User: Which surface does this nanobody cover on its target, a DUF1795 domain-containing protein from Lapillicoccus?

Target sequence: MPTPVSFPSDLFPGPPSVHVVLPDGWAPVVVPGTVLAAGRLPGEDEPAGPVPTVEVRVETGEPGLDVAAPLAELRGSVAQRPGGVASDPFRASLGDLELVGTDLSWVEDGLGTVLQVHLLHVLPALVPGGPTRLVRLTGTCGGPRVREEYDALREVLSTATVTPWAAS

Starting nanobody: QVQLQESGGGLVQPGGSLRLSCAASGSNFITLFMGWYRQVPGKERELVATISSGGNTNFADSARGRFTISRGNAKNTVYLQMNNLKPEDTAVYYCWSLALGSVPTLTWGQGTQVTVSS

Computed backbone of the complex, before any changes:
Amino acid sequence: MPTPVSFPSDLFPGPPSVHVVLPDGWAPVVVPGTVLAAGRLPGEDEPAGPVPTVEVRVETGEPGLDVAAPLAELRGSVAQRPGGVASDPFRASLGDLELVGTDLSWVEDGLGTVLQVHLLHVLPALVPGGPTRLVRLTGTCGGPRVREEYDALREVLSTATVTPWAAS
Amino acid sequence: QVQLQESGGGLVQPGGSLRLSCAASGSNFITLFMGWYRQVPGKERELVATISSGGNTNFADSARGRFTISRGNAKNTVYLQMNNLKPEDTAVYYCWSLALGSVPTLTWGQGTQVTVSS
Repeated sequence: MPTPVSFPSDLFPGPPSVHVVLPDGWAPVVVPGTVLAAGRLPGEDEPAGPVPTVEVRVETGEPGLDVAAPLAELRGSVAQRPGGVASDPFRASLGDLELVGTDLSWVEDGLGTVLQVHLLHVLPALVPGGPTRLVRLTGTCGGPRVREEYDALREVLSTATVTPWAAS
Repeated sequence: QVQLQESGGGLVQPGGSLRLSCAASGSNFITLFMGWYRQVPGKERELVATISSGGNTNFADSARGRFTISRGNAKNTVYLQMNNLKPEDTAVYYCWSLALGSVPTLTWGQGTQVTVSS
């Protein structure tokens, strides 16, 4: 007997819904591989260099994936960059969603200090043996005002809501 | 590293039209935004128009309805079509890009002069 297979379904769940509120001076951007992305438009007399951006990505994960593994891999990766430092992990809440975050910083040749915030959440499988989905929110900024830019990124990310797909 | 080459500026009578071009070159990075600022001598640069890699556009109030911005996929070139030009549109027009890479980065072009006068 043939067995129908469908997407979305409990074994192959659809992507979550994501909302983010952009402040004045920011604009949405279609970036391949992201669910959602946005960046700040350049200001008056802004020099060339890094500008703040946010991205949301959703990746299919193995059954039983725990957030600790991708977090550790991410934090370890920054050691390969000049002056690379990862913060201690921290917790963040976006509505009902609990995320684990880390800040990465490094020196990018020609750009100075770069600072990147990552917030991770693993959506569990809907059925035993099904895939997980890793939700990754990332903010990137740099340059001489990196601290102010970082605060703006965190404020944008704090507006995010993530609603898991559910079969009707 | 993205490099930007502007062209298409010049002298035009009021009510006329010009089309500016901005060609982006560089490695395999995807540009987040491209757009145009303009600067009247002695004044700060002001935003004119933006276009994302996916084609979303935004315009300053002074440009809306008269200008259009588009993207040529094959040439990684952005165009600013300026219609019904007025003397107050006289300025140096700067192309800019925000390039997607490991660090999203702003690059400016060198500018092209637009002069609207009788």

Expert: It covers target strands and loops around A27 to P32 and G39 to T53, reaching E108, L111, V114 and T140. Numbering is sequential along each chain, with no antibody scheme. All structures and outcomes here are computed, not measured. Each step makes substitutions in the binder and is compared with the best design so far.

User: F33 in CDR1 rests on target A27, P28, V29 and L41. P104 in CDR3 touches target T53 and T140 and makes a backbone hydrogen bond with V51. Do F33→I and P104→R together strengthen or weaken the complex?

Expert: They weaken it, in the prediction. The model finds no reliable placement for the binder, so neither substitution can be singled out.

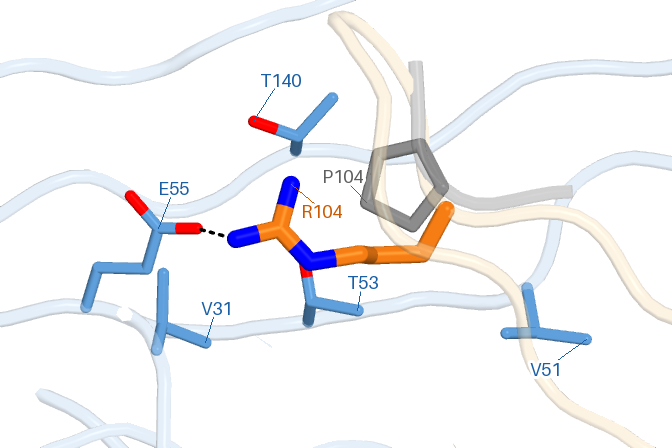
P104→R near target V51, T53 and E55, with the old side chain gray, the new one orange and target residues blue. Dashes in these pictures mark polar contacts in a single prediction; a bond that most other predictions lack is treated as absent in the text.

User: At the same positions, is binding better after F33→N and P104→L, or not?

Expert: Not better; predicted binding is about unchanged, and the starting design stays. The binder sits differently, with N33 grazing target P32 and L104 against V31 and E55. The tie therefore says little about how either fits the original arrangement.

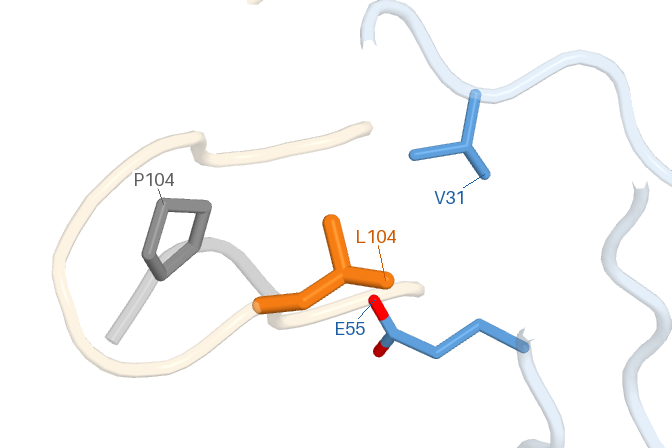
P104→L with target V31 and E55, the old binder overlaid on the new pose.

User: S53 in CDR2 only brushes target V30. True or false: S53→N would boost affinity.

Expert: False; predicted affinity stays about level. N53 also just brushes V30, so the larger polar group seems to add little, although binder L32 and F33 lose target V29 and P28, respectively.

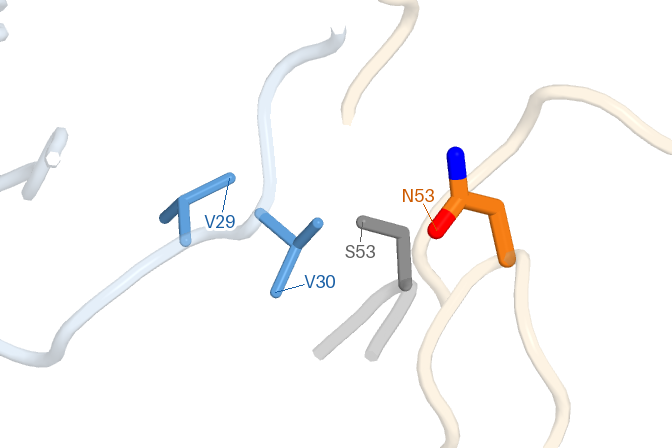
S53→N beside target V29 and V30.

User: In CDR3, T105 touches target G49. L106 lies against target P42, E46 and V51, its backbone hydrogen-bonded to G49. Tag the T105→Q, L106→Y variant: better, worse or tie.

Expert: Worse, as modelled. No dependable binding arrangement emerges. The bulkier pair may crowd the target loop, but their effects cannot be separated.

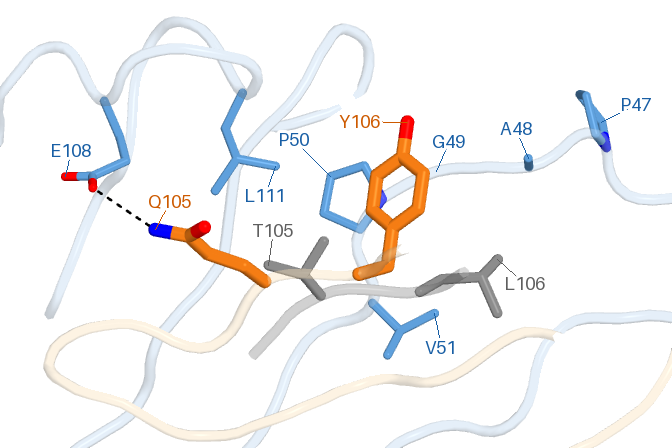
T105→Q and L106→Y along target P47 to V51.

User: Also in CDR3, W96 contacts target L41 and P42, while V103 meets P50, E108, L111 and V114. Are W96→I and V103→I together likely to harm binding?

Expert: Yes, they are predicted to be harmful. The binder's position becomes uncertain. Losing tryptophan's broad ring could matter, though this pair cannot establish that.

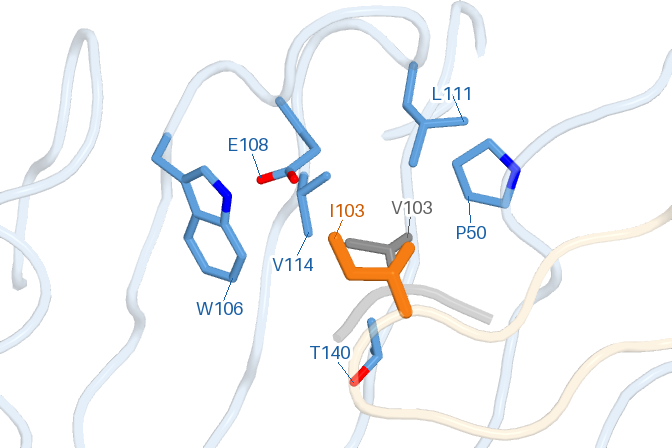
V103→I among target P50, L111, V114 and T140.

User: S102 in CDR3 makes faint contact with target E108. Is binding enhanced by S102→R?

Expert: Yes, predicted binding is enhanced, and R102 is carried forward. It forms a salt bridge with E108. The long, positive side chain plausibly gains more than is lost when binder W96 leaves target L41.

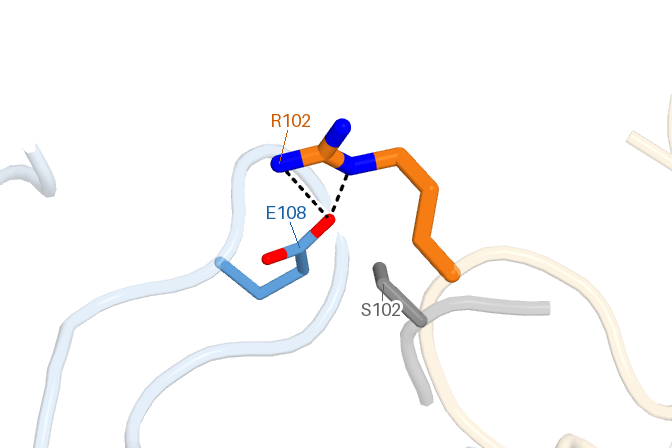
S102→R with target E108.

User: P104 still touches target T53 and T140. Does P104→A strengthen or weaken the complex?

Expert: It weakens the modelled complex. A104 keeps the backbone bond to target V51 but loses both of those contacts, and binder L32 loses target V29. With nothing replacing the proline ring, that patch is probably underfilled.

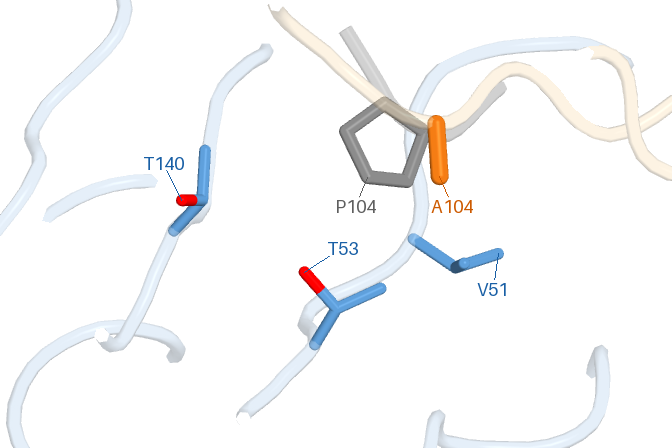
P104→A beside target V51, T53 and T140.

User: L98 in CDR3 sits against target V51. Is binding better after L98→I, or not?

Expert: Better, yes, by a large predicted margin, so I98 joins the best design so far. It touches target P42 as well as V51, and binder F33 gains target G39. Isoleucine is as hydrophobic as leucine but branches nearer the backbone, so shape is the likely explanation.

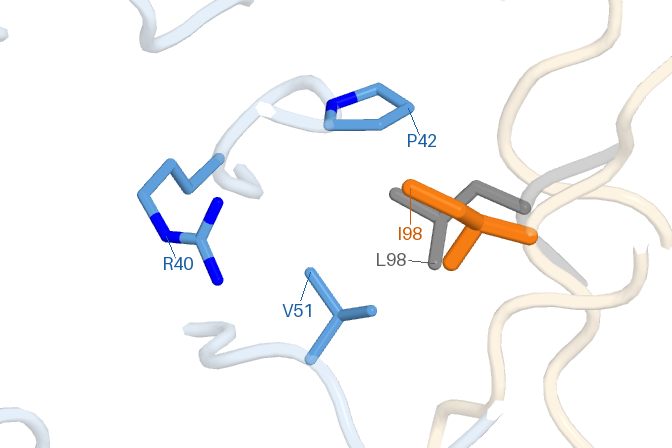
L98→I near target R40, P42 and V51.

User: L106 now touches target P42 and E46, with its backbone bond to G49. True or false: L106→F would boost affinity.

Expert: False; predicted affinity falls sharply. F106 keeps P42 and the bond but trades E46 for V51. New contacts appear elsewhere, while binder I30, L32 and F33 lose target P32, V29 and A27, respectively. The rigid ring may shift the binder enough to loosen CDR1.

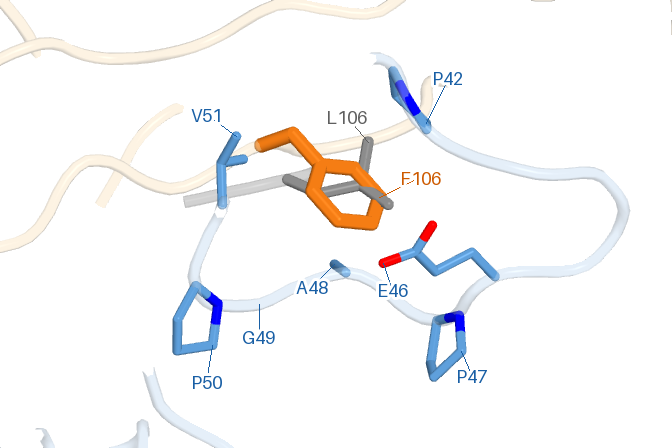
L106→F with target P42, E46, G49 and V51.

User: L32 in CDR1 leans on target V29. Tag the L32→N variant: better, worse or tie.

Expert: Worse, by prediction. N32 hardly reaches V29, and binder I30 loses target P32, although F33 picks up P28. A polar amide is probably a poor partner for valine's hydrocarbon side chain.

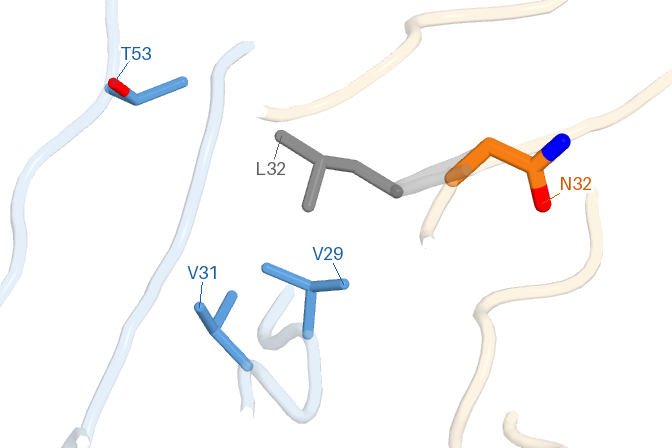
L32→N near target V29, V31 and T53.

User: N56 in CDR2 skims target P28, and L106 retains its contacts with target P42, E46 and G49. Are N56→Q and L106→G together likely to be harmful?

Expert: Yes, the expected harm is large. Q56 still skims P28, while G106 keeps only the backbone bond to G49. Binder Y37 also loses its hydrogen bond to target P42. The missing leucine side chain is the likelier cause, though it is not isolated here.

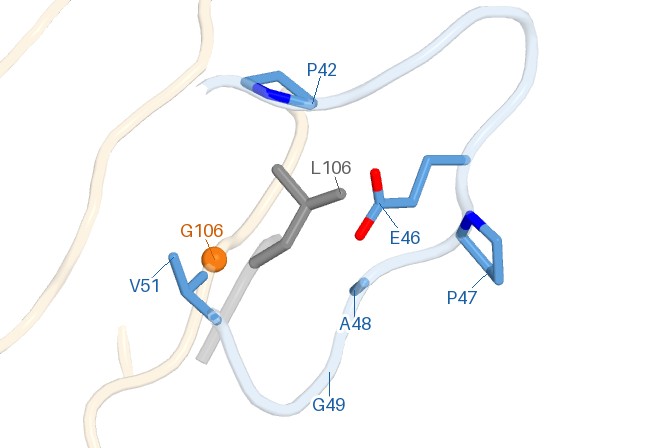
L106→G beside target P42, E46 and G49.

User: Is binding enhanced by P104→V, replacing the proline that meets target T53 and T140?

Expert: No, it is predicted to be diminished. V104 keeps the backbone bond and touches target V51 and T53, but misses T140. Among other shifts, binder I98 trades target P42 for L41. As with alanine, leaving T140 uncovered may be the cost.

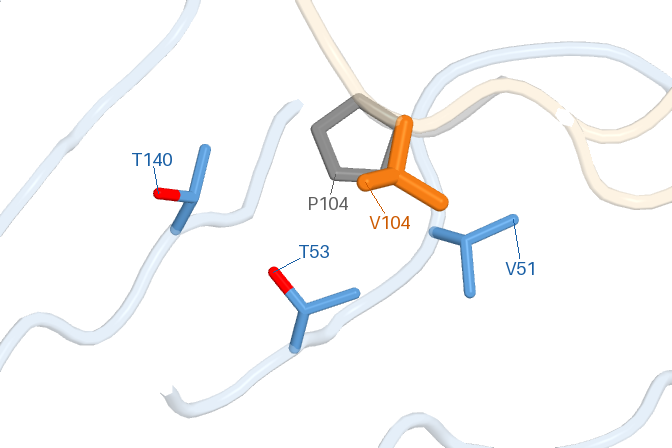
P104→V with target V51, T53 and T140.

User: V103 now touches target E108, L111 and V114, next to P104 on T53 and T140. Do V103→I and P104→A together strengthen or weaken the complex?

Expert: They strengthen it in the model, and both are carried forward. I103 reaches target P50, L111, V114 and T140, while A104 keeps the bond to V51. Binder L100 gains target V31, though I98 loses P42. Alanine alone scored worse earlier, so perhaps the longer isoleucine takes over T140 while alanine leaves it room. No step tests V103→I alone.

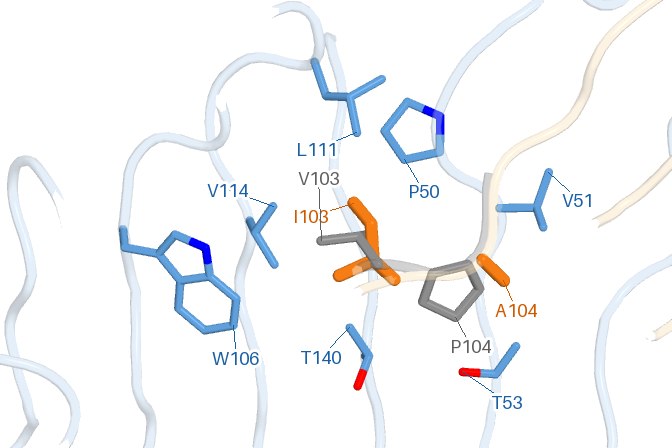
V103→I and P104→A among target P50, V51, L111, V114 and T140.

User: I30 in CDR1 lies against target P32. Is binding better after I30→S, or not?

Expert: It is not; the prediction is worse. S30 has no lasting target contact, binder L32 loses target V29, and binder S53 loses its hydrogen bond to target V30. Isoleucine's nonpolar contact with the proline may steady this edge of the interface.

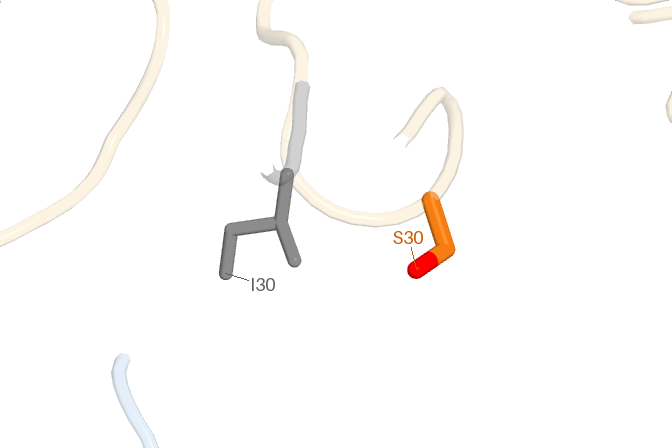
I30→S with the old binder overlaid on the new pose and no target residue close enough to draw.

User: L32 touches target V29, and L106 touches target P42, E46 and G49. True or false: L32→W with L106→Y would boost affinity.

Expert: False; computed affinity drops a long way. W32 spreads over target A27, V29, G39 and L41, and Y106 adds P47. However, binder F33 loses target V29 and G39, and Y37 loses its bond to target P42. The large rings may displace their neighbours, though neither can be blamed separately.

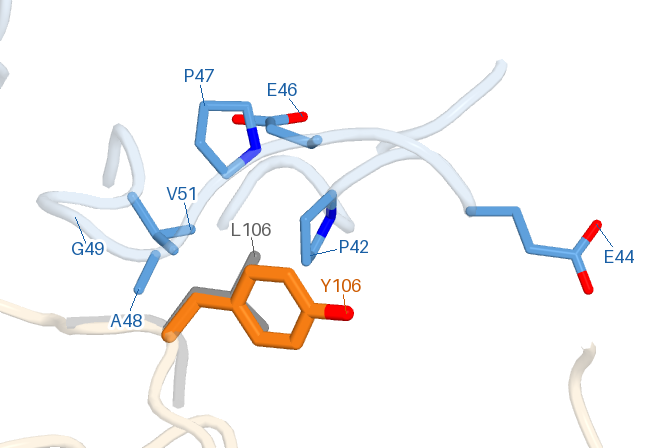
L106→Y with target P42, E46, P47 and G49.

User: F33 covers target A27, V29, G39 and L41. R102 pairs with target E108 but lies near the similarly charged R81. Tag the F33→Y, R102→S variant: better, worse or tie.

Expert: A predicted tie, so neither is kept. Y33 retains the ring contacts and adds hydrogen bonds to the backbone of target A27 and G39. S102 hydrogen-bonds to E108 in place of the salt bridge. Since arginine helped earlier, a gain at 33 may offset a loss at 102.

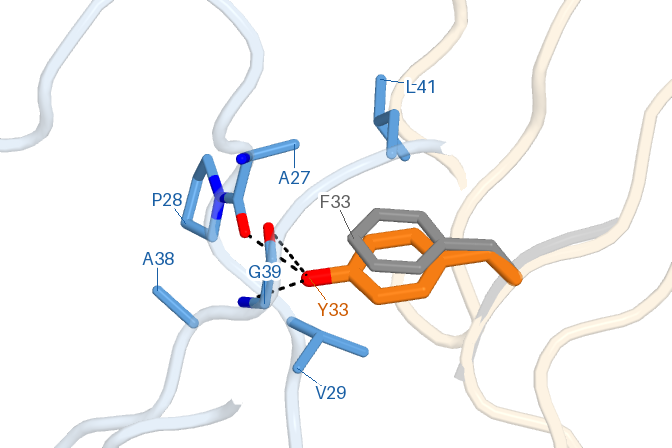
F33→Y with target A27, V29, G39 and L41.

User: N56 still only grazes target P28. Is N56→S likely to be harmful?

Expert: No, it is expected to be neutral, and N56 stays. S56 makes no steady contact with the target, suggesting that this marginal touch contributes little.

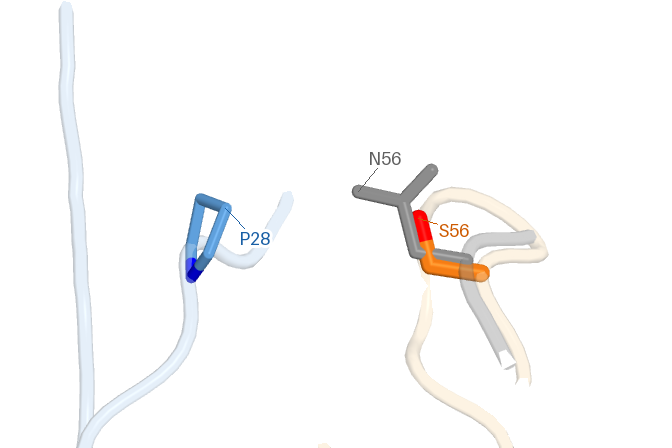
N56→S near target P28.

User: In CDR2, T50 now just reaches target L41, and N58 has no consistent target contact. Is binding enhanced by T50→Y with N58→D?

Expert: Yes, enhanced in the prediction, and both are kept. Y50 lies against target A27 and L41, while D58 remains without a steady partner. Binder Y37 gains a hydrogen bond to the backbone of target E44. The tyrosine ring plausibly covers nonpolar surface that threonine could not, but a contribution from D58 cannot be excluded.

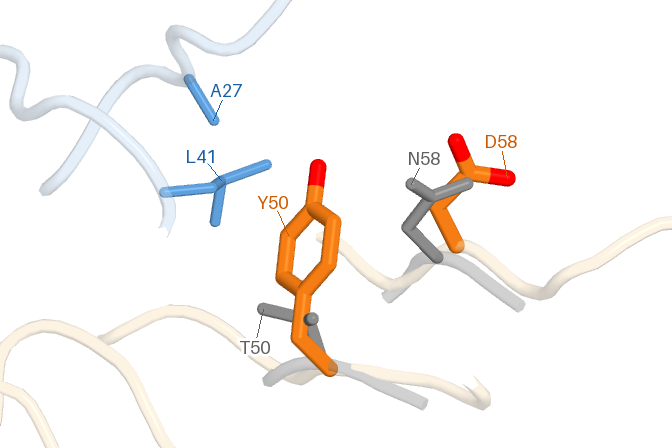
T50→Y and N58→D, with target A27 and L41.

User: Which design comes out best overall?

Expert: The one carrying T50→Y, N58→D, L98→I, S102→R, V103→I and P104→A. It is predicted to bind far better than the starting design, with a confidently modelled interface.

Its sequence: QVQLQESGGGLVQPGGSLRLSCAASGSNFITLFMGWYRQVPGKERELVAYISSGGNTDFADSARGRFTISRGNAKNTVYLQMNNLKPEDTAVYYCWSIALGRIATLTWGQGTQVTVSS

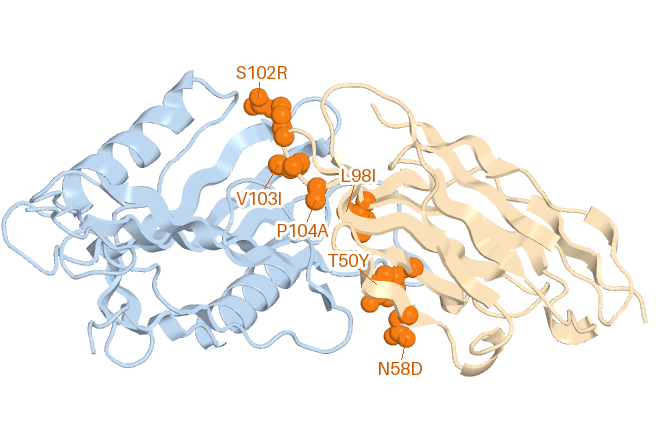
The whole final complex, with the target pale blue, the binder pale orange and side chains that differ from the start as orange spheres.

User: What does this target want from a binder?

Expert: The predictions favor closely fitted nonpolar side chains, supported by backbone hydrogen bonds and a salt bridge.

In CDR3, they favor isoleucine at 98 against target V51, which gives the largest gain, and arginine at 102 facing target E108. Isoleucine at 103, against target P50, L111, V114 and T140, works together with alanine at 104. Leucine suits 106, beside target P42 and E46. The backbone at 104 and 106 bonds to target V51 and G49.

In CDR1 and CDR2, they favor hydrophobic I30 and L32 against target P32 and V29. The best design has aromatic rings at 33 and 50 over target A27 and L41, with Y50 supported only alongside D58. Binder Y37, W96 and W108 surround target P42, though none is varied alone. Positions 53 and 56 seem indifferent to the polar substitutions made singly there.

The predictions argue against small polar residues at 30 or 32, and against replacing proline 104 with alanine or valine while 103 remains valine. They also argue against aromatic rings or glycine at 106: every variant that changes this leucine fares worse, even where the backbone bond survives.